Client: An arginine sits on a loop at this site, right beside a glutamate and between two helical phenylalanines. It belongs to a TetR-family transcriptional regulator from Archaeoglobus.

The target is: MTDQSVRIIEAALRLYMKKPPHEVSIEEIAREAKVSKSLIFYHFESKQKLLEEAVMHAFRKMMEEFNPRSVEEVVDYGIGFIAERREFIEFMMYALSQVRIEELERMFGEALEKVASLFEGCRHPRETAIALMAMLDGLSIYSLYFDLGKLEKYREIAMEFVESRRVRA

The starting nanobody is: QVQLVESGGGLVQAGGSLRLSCAASGINISVNRMGWYRQAPGKERELVAGISVNGDKTYYADSVKGRFTISRDNAKNTVYLQMNSLKPEDTAVYYCAASLPIFDEPEYWGQGTQVTVSS

Backbone model:
């Protein structure tokens, strides 16, 4: 992607964090990026295409920096979003429906491989990694609807789950 | 309410060292990319050092490579900048900044701490 297209995408992402993406106009994105509407359409065929590209860009950027070295880091990362980044969770819930399933499969598969590598000392390491990710994702979703209270309790539950799966050497 | 509070600035002789700290509240730095910027009088603010979410990748401006080290302590919700072999041209206000990795531009800024390096 060119510098101009990245600037437009990041402007769109800033707006998508503030209100539902379908309510964000090309005019607002142009103003935010300090470019003309015509330049946006030069880079993107449509508003919908821009949204898809912005979602893929966000996923790629997050994955590039998601390099956990321990299960604790995975858990703290998930809990951190619940505690501090409600707007990002809301955006992600919408965004996942806007991208081709094949691209999502590739990206989630990549994330799973990074997490699963941390479970080499556990029974059913891939399945245990999936179960942990599902727990954290489910807590993220439920945080939009329920007061979860003290998140430290859920951190402890997640860590106890992983410890229960370890195979003693 | 997000706050980034820098400390550790001051006056130091050329060749000396300082360690800056950035204590965060209202955000969890474990999900954020963190950075140090600086702004000298009459100049634009520039990125000096950056550190990825997990700390496995760092960035340094060419002018500070080998002399400055960025680090993070997620348990203390704090980011550090160790500045060694300081030069008069390092004189500036230093700002802590944070953002989600999806943004190149920082979402949050500290108020800044003055670093002055005398010859």
């Amino acid at each position: 992607m060119t510098d101009q297209s990245v600037r437009i995408i990041e402007a769109a992402l800033r707006l998508y964090m503030k209100k539902p993406p379908h309510e964000v106009s090309i005019e607002e994105i142009a103003r935010e990026a300090k470019v003309s509407k015509s330049l946006i359409f030069y880079h993107f065929e449509s508003k919908q295409k821009l949204l898809e590209e912005a979602v893929m860009h966000a996923f790629r950027k997050m994955m590039e920096e998601f390099n956990p070295r321990s299960v604790e880091e995975v858990v703290d990362y998930g809990i951190g979003f619940i505690a501090e980044r409600r707007e990002f969770i809301e955006f992600m819930m919408y965004a996942l429906s806007q991208v081709r399933i094949e691209e999502l499969e590739r990206m989630f598969g990549e994330a799973l491989e990074k997490v699963a590598s941390l479970f080499e000392g556990c029974r059913h390491p891939r399945e245990t990694a999936i179960a942990l990710m599902a727990m954290l994702d489910g807590l993220s979703i439920y945080s939009l609807y329920f007061d979860l209270g003290k998140l430290e309790k859920y951190r402890e539950i997640a860590m106890e789950f992983v410890e229960s799966r370890r195979v003693r050497a | 309410q997000v706050q980034l509070v820098e400390s550790g600035g001051g006056l130091v002789q050329a060749g000396g060292s300082l360690r800056l700290s950035c204590a965060a509240s209202g955000i969890n730095i474990s999900v954020n990319r963190m950075g140090w910027y600086r702004q000298a009088p009459g100049k634009e603010r520039e990125l000096v050092a950056g550190i990825s979410v997990n700390g496995d990748k760092t960035y340094y401006a060419d002018s500070v490579k080998g002399r400055f080290t960025i680090s993070r302590d997620n348990a203390k919700n704090t980011v550090y900048l160790q500045m060694n072999s300081l030069k008069p041209e390092d004189t500036a206000v230093y700002y802590c900044a944070a953002s989600l990795p999806i943004f190149d531009e920082p979402e949050y800024w500290g108020q800044g701490t003055q670093v002055t390096v005398s010859s």

How do they meet?

Consultant: That arginine, target Arg85, touches CDR1 and CDR3. CDR1 also lies against target Tyr77, Gly80 and Phe81, CDR2 follows the stretch around Glu65 and Asn67, and CDR3 reaches Met62 and Arg14. Every structure and outcome here comes from a prediction model, with no binding measured. Numbering is sequential along each chain, not by an antibody scheme. Edited residues are always the binder's, and the residues they touch are the target's. Each step is compared with the incumbent, the best design so far.

Client: The first step is Val53→Asn + Ser99→Tyr + Ile102→Phe + Tyr108→Glu. Val53 meets Glu65 and Tyr77, Ile102 rests on Ala58, Lys61 and Met62, and the other two graze Arg85.

Consultant: It scores about level, so the start stays. Phe102 adds Leu13, Phe88 and Phe91, but Asn53 loses Tyr77, and Tyr99 and Glu108 find no lasting partner. Gains and losses may cancel.

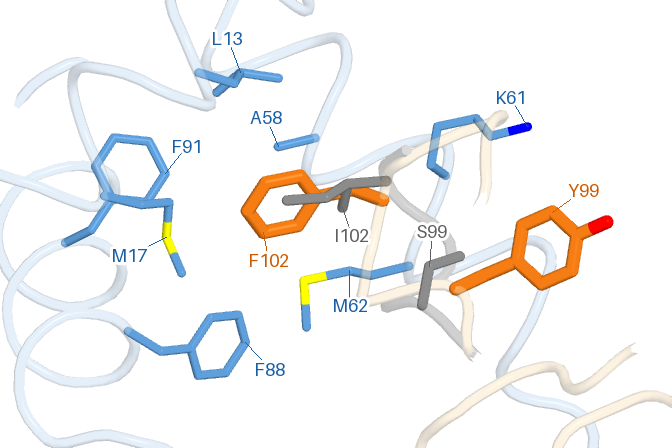
Ile102→Phe and Ser99→Tyr with target Met62, Phe88 and Phe91, showing old side chains in gray, new ones in orange and target residues in blue. Here and below, any dashes link polar atoms that lie close in one sampled model; the text counts only contacts that most of the models share.

Client: What about Ile102→Thr + Tyr108→His, changing the residue on Met62 and one at the fringe of Arg85?

Consultant: The pair scores far below the incumbent, and the binder cannot be placed reliably. Threonine may be too short to cover that patch, though neither edit is isolated.

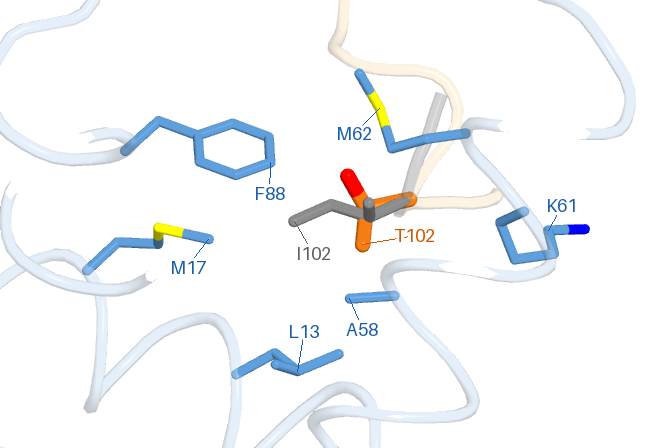
Ile102→Thr with target Ala58, Lys61 and Met62.

Client: Asn32 in CDR1 hydrogen-bonds to Arg85. How does Asn32→Phe fare?

Consultant: It is computed to be strongly unfavorable, with no dependable pose. A phenyl ring has no polar group to replace the amide, which probably matters beside charged target Glu84 and Arg85.

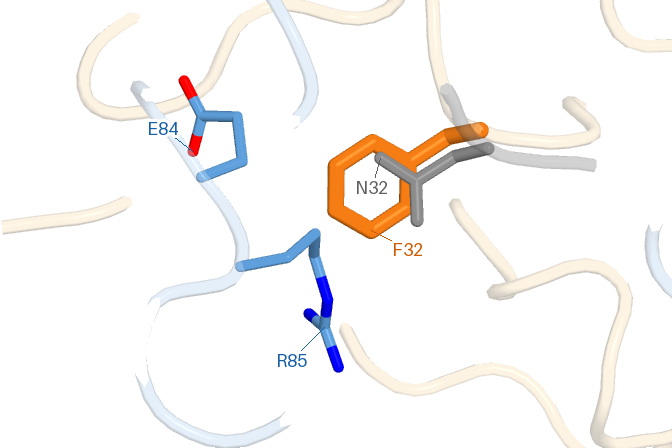
Asn32→Phe with target Glu84 and Arg85.

Client: Next is Phe103→Ile + Asp104→Glu in CDR3. Phe103 lies on Leu13 and Arg14, while Asp104 makes a backbone hydrogen bond to Glu10 and a salt bridge with Lys61.

Consultant: This scores far below the incumbent, and the binding geometry becomes uncertain. Both edits preserve chemical class, so shape or reach may be the trouble.

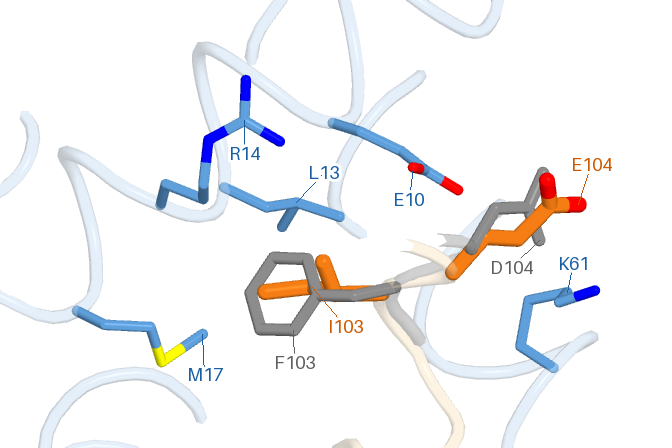
Phe103→Ile and Asp104→Glu with target Glu10, Arg14 and Lys61.

Client: And Ser30→Leu + Asn32→Tyr? Ser30 only brushes Asp76 and Tyr77, and Asn32 has its bond to Arg85.

Consultant: The pair is computed to be favorable and is carried forward. Leu30 settles against Asp76, while Tyr32 leans on Glu84 and hydrogen-bonds to it. Tyrosine's hydroxyl plausibly supplies what phenylalanine lacks, but the credit belongs to both edits together.

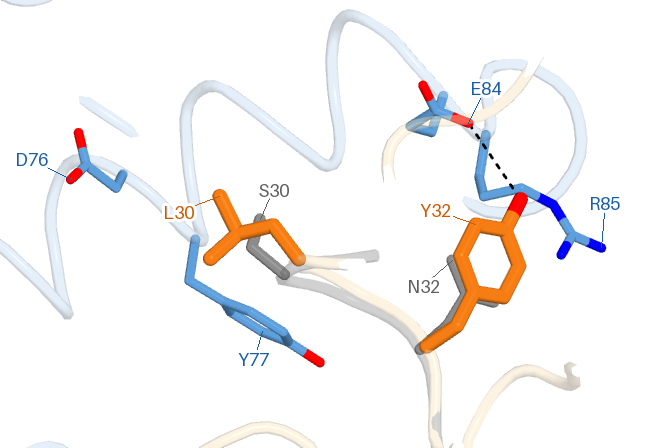
Ser30→Leu and Asn32→Tyr with target Asp76, Tyr77, Glu84 and Arg85.

Client: Between those two, Val31 touches Tyr77, Gly80, Phe81 and Glu84. What does Val31→Ile do?

Consultant: It scores above the incumbent and replaces it. Ile31 keeps Tyr77, Gly80 and Phe81, and binder Tyr32 gains a hydrogen bond to Arg85. A glycine leaves a hollow on a helix surface, and the extra carbon probably fills this one better.

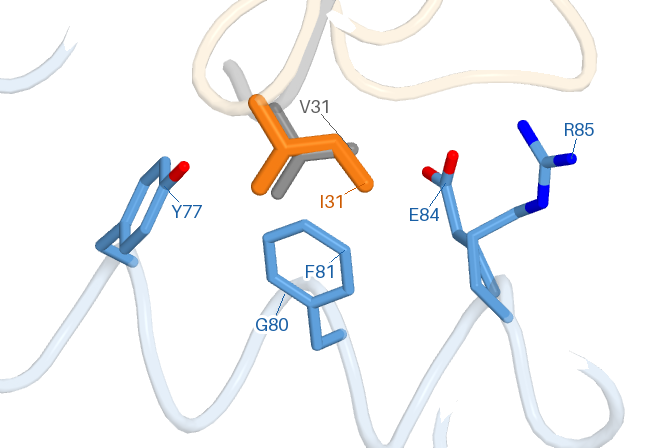
Val31→Ile with target Tyr77, Gly80 and Phe81.

Client: Now take Leu100→Asp + Phe103→Ile. Leu100 sits against Phe81 and Arg85, and Phe103 against Leu13 and Arg14.

Consultant: That is computed to be strongly unfavorable. Asp100 forms a salt bridge with Arg85 but leaves Phe81, Ile103 keeps both partners, and CDR2 loses bonds to target Asn67 and Glu73. The charge pair may not repay the lost nonpolar packing, although Ile103 could share the blame.

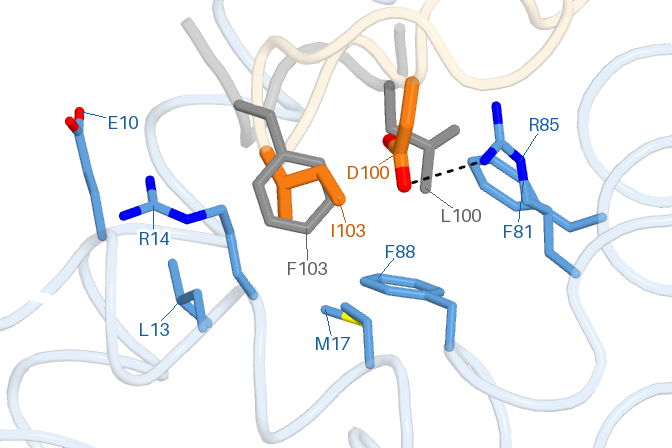
Leu100→Asp and Phe103→Ile with target Leu13, Arg14, Phe81 and Arg85.

Client: What of Leu30→Val + Asn54→Thr + Leu100→Val + Ile102→Glu? Leu30 touches Asp76, and Asn54 in CDR2 meets Phe66, Asn67, Arg69 and Glu73. Leu100 has Phe81 and Arg85, and Ile102 has Ala58, Met62 and Phe88.

Consultant: Together they are computed to be roughly neutral, and none is kept. Val30 holds Asp76, Thr54 bonds to the Glu65 and Asn67 backbone, and Val100 loses Phe81. Glu102 lies along Leu13, Ala58 and Phe88 and pairs with Arg85, which may make its charge tolerable.

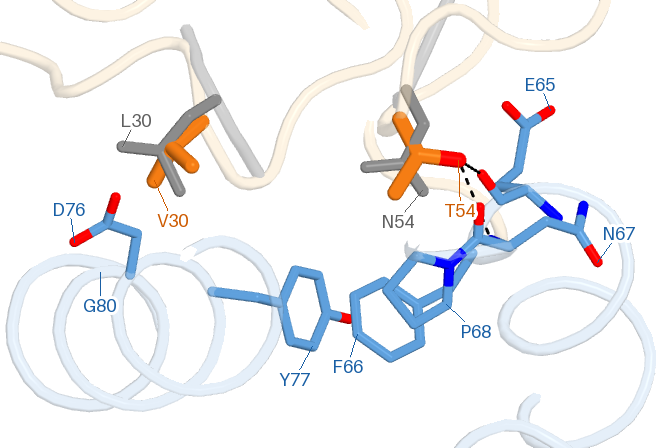
Asn54→Thr and Leu30→Val with target Glu65, Asn67 and Asp76.

Client: Pro101 rests on Met62 and Glu65, and Phe103 on Leu13 and Arg14. What happens with Pro101→Tyr + Phe103→Lys?

Consultant: The variant scores far below the incumbent and has no trustworthy pose. Losing proline may loosen CDR3, and lysine may be repelled by target Arg14.

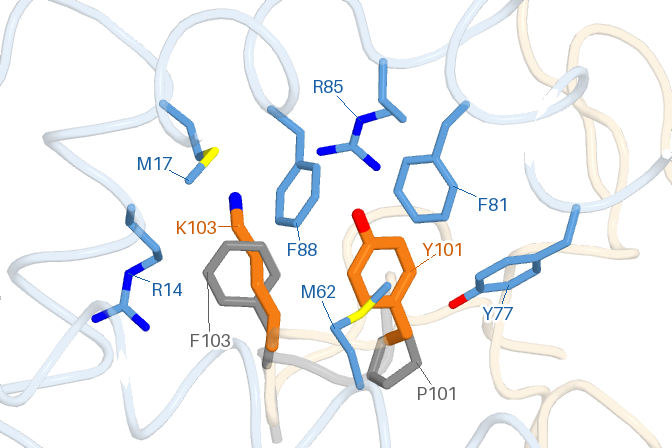
Pro101→Tyr and Phe103→Lys, with the variant laid onto the earlier design's pose, beside target Arg14, Met17 and Met62.

Client: Consider Asn28→Arg + Asn54→Ser + Ser99→Arg + Phe103→Leu. Asn28 has a backbone bond to Glu84, Asn54 holds the Asn67 loop and Glu73, Ser99 has no stable partner, and Phe103 covers Leu13 and Arg14.

Consultant: This set scores above the incumbent, and all four edits carry forward. Arg28 adds a salt bridge with Glu84, Ser54 bonds to the Glu65 and Asn67 backbone, and Arg99 stays unengaged. Leu103 lies on Arg14 and Met17, while binder Asp104 gains a salt bridge with Arg14. Better charge pairing is a plausible reason, but no single edit can claim it.

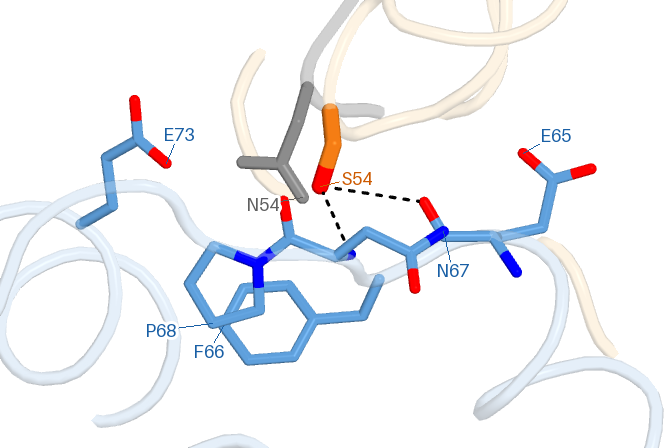
Asn54→Ser with target Glu65, Phe66, Asn67 and Glu73.

Client: How about Leu100→Phe + Ile102→Phe? Leu100 now touches Phe81, and Ile102 touches Met17, Ala58, Met62 and Phe88.

Consultant: It is computed to be unfavorable. Both rings reach more target residues, sharing Met62 and Phe88, yet binder Arg28 and Glu105 lose their salt bridges with Glu84 and Arg14. Two rings may crowd the patch and shift the binder.

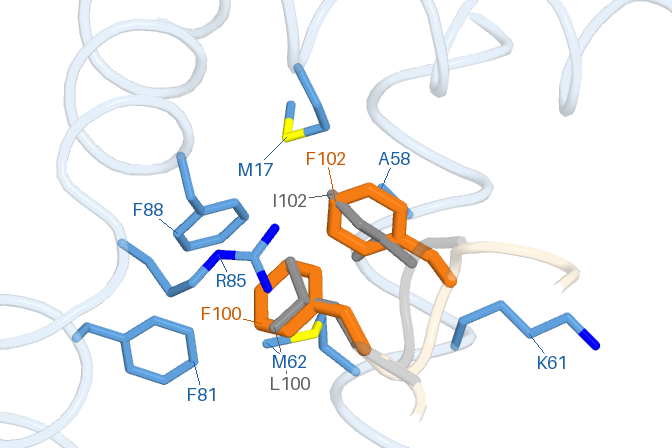
Leu100→Phe and Ile102→Phe with target Met62, Phe81 and Phe88.

Client: Then comes Leu30→Ser + Tyr32→Asn + Ile102→Pro + Leu103→Phe. The old residues meet, in order, Asp76, Arg85, the Met62 patch, and Arg14 with Met17.

Consultant: The result scores far below the incumbent. Ser30 and Asn32 hardly reach the target. Pro102 and Phe103 still pack, but binder Asp104 and Glu105 lose their bridges to Arg14. Undoing the CDR1 pair probably costs something, and proline may bend CDR3.

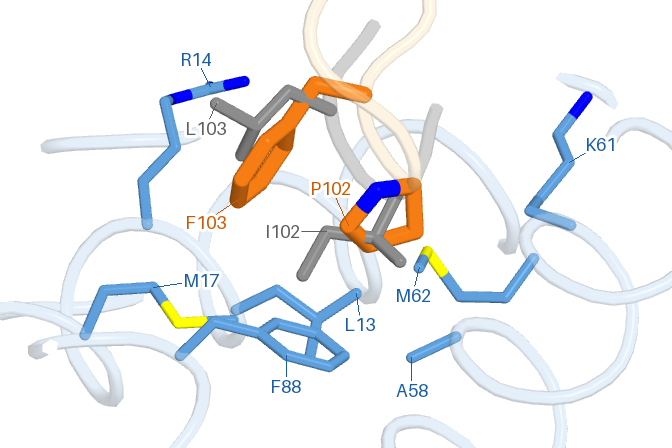
Ile102→Pro and Leu103→Phe with target Arg14, Met17, Met62 and Phe88.

Client: Ser54 hydrogen-bonds with Glu65, Asn67 and Arg69. What follows from Ser54→Pro?

Consultant: It scores below the incumbent. Only the bond to Arg69 survives, and binder Lys57 lets go of the Glu64 backbone. Proline has neither a hydroxyl nor a backbone NH, so it likely cannot satisfy this exposed main chain.

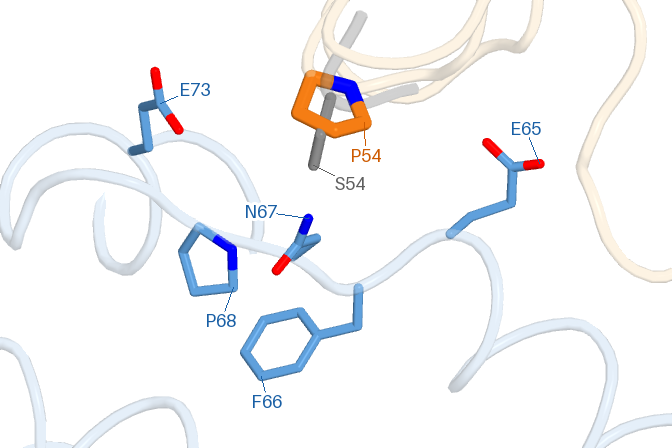
Ser54→Pro with target Glu65, Phe66 and Asn67.

Client: And Ile102→Leu alone, where isoleucine contacts Met17, Ala58, Met62 and Phe88?

Consultant: The two score about the same, so isoleucine stays. Leu102 keeps those partners and adds Leu13, suggesting that the patch accepts either branching at this size.

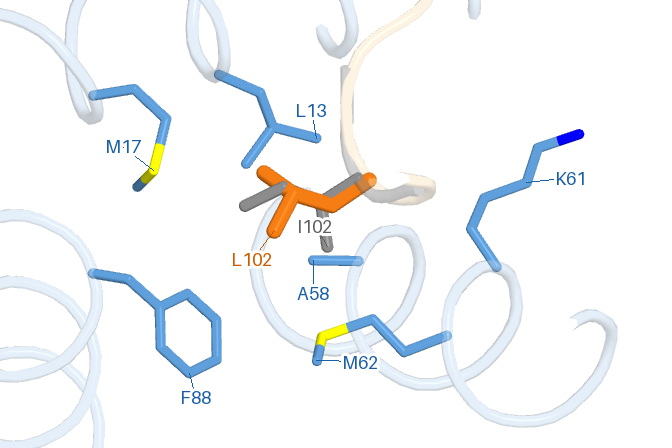
Ile102→Leu with target Leu13, Met17, Met62 and Phe88.

Client: Another step is Arg28→Tyr + Tyr32→Gly + Arg33→Tyr + Leu100→Phe. Arg28 and Arg33 form salt bridges with Glu84 and Glu65, Tyr32 bonds to Arg85, and Leu100 touches Phe81.

Consultant: The combination is computed to be strongly unfavorable. Tyr28 moves to Ile79 and Ala83, Gly32 holds nothing, and Tyr33 only skims Glu65. Phe100 packs more widely, but presumably cannot offset the lost polar links.

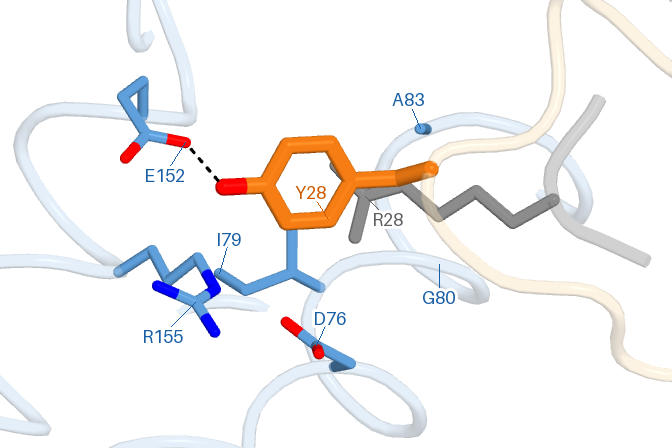
Arg28→Tyr, with the old binder laid onto the new pose, beside target Ile79, Gly80 and Ala83.

Client: What about Tyr32→Arg + Leu100→Gly, at those same contacts with Arg85 and Phe81?

Consultant: It scores far below the incumbent. Arg32 pairs with Glu84 but sits near the like charge of Arg85, Gly100 loses Phe81, and binder Arg33 loses its bridge to Glu65. Repulsion and an emptied packing site could both contribute.

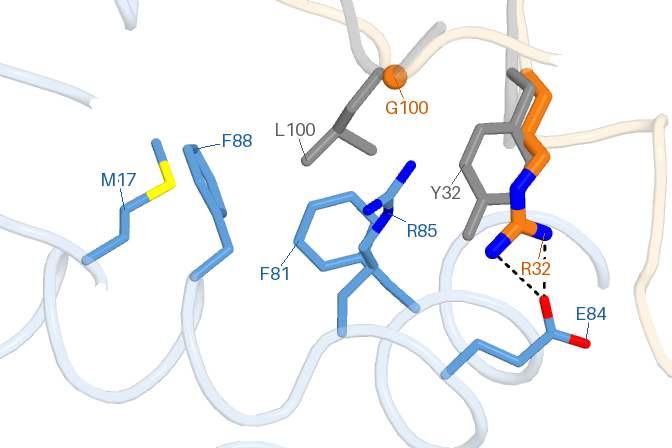
Tyr32→Arg and Leu100→Gly with target Phe81, Glu84 and Arg85.

Client: Take Ile31→Phe + Tyr32→Phe + Val53→Ile + Ile102→Val. Ile31 lies over Gly80 and its neighbors, Tyr32 bonds to Arg85, Val53 meets Glu65 and Tyr77, and Ile102 covers the Met62 patch.

Consultant: These are computed to be strongly unfavorable, leaving no reliable pose to read. Phe31 may overfill its hollow, Phe32 lacks the hydroxyl, and Val102 is shorter, but the effects cannot be separated.

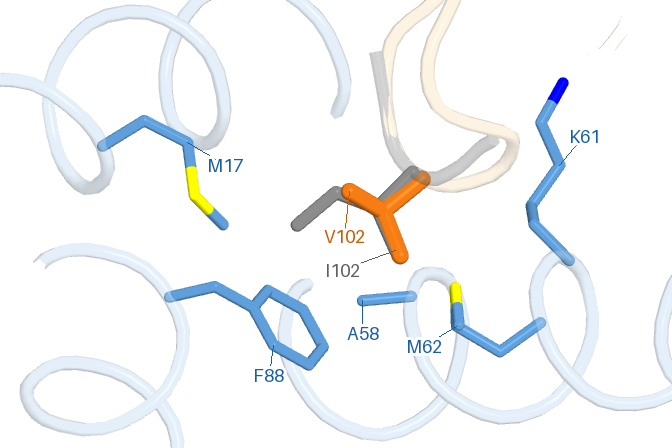
Ile102→Val with target Met17, Ala58, Met62 and Phe88.

Client: Leu103 lies against Arg14 and Met17. How does Leu103→Gln compare?

Consultant: Glutamine scores below leucine. It leaves both partners and merely grazes Lys61 and Arg85, while binder Glu105 loses its bridge to Arg14. An amide probably suits methionine and the arginine's carbon stem less well.

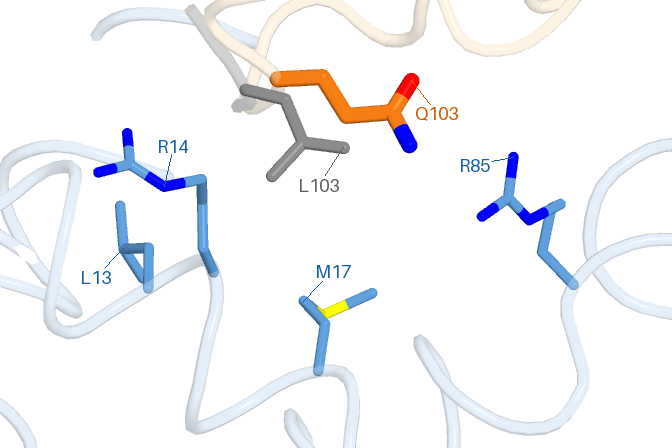
Leu103→Gln with target Arg14, Met17 and Arg85.

Client: Which design comes out best overall?

Consultant: The one carrying Asn28→Arg + Ser30→Leu + Val31→Ile + Asn32→Tyr + Asn54→Ser + Ser99→Arg + Phe103→Leu. It scores far above the start, and its interface is predicted with confidence.

Its sequence is: QVQLVESGGGLVQAGGSLRLSCAASGIRILIYRMGWYRQAPGKERELVAGISVSGDKTYYADSVKGRFTISRDNAKNTVYLQMNSLKPEDTAVYYCAARLPILDEPEYWGQGTQVTVSS

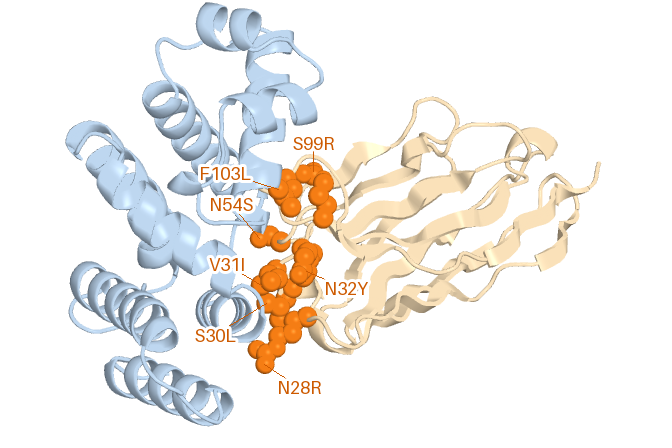
The whole final complex, with the target in pale blue, the binder in pale orange and side chains that differ from the start as orange spheres.

Client: So what does this target want from a binder?

Consultant: The predictions favor medium-sized nonpolar side chains at the packing sites: binder Ile31 over Tyr77, Gly80 and Phe81, Leu100 on Phe81, isoleucine or leucine at 102 against Met62 and Phe88, and Leu103 on Arg14 and Met17. Binder Leu30 and Pro101 extend that packing. Of the retained edits, only Val31→Ile is shown to help alone.

Around these, they favor matched polar partners: binder Arg28 and Arg33 for Glu84 and Glu65, Asp104 and Glu105 for Arg14, Tyr32 and Glu107 for Arg85, and a small hydrogen-bond donor at 54 for the backbone around Asn67.

Single edits argue against phenylalanine at binder position 32, proline at 54 and glutamine at 103. Combined edits warn, less directly, against shortening 102, putting aspartate or glycine at 100, or placing rings at both 100 and 102. Wider packing is not predicted to help when the surrounding salt bridges are lost along the way.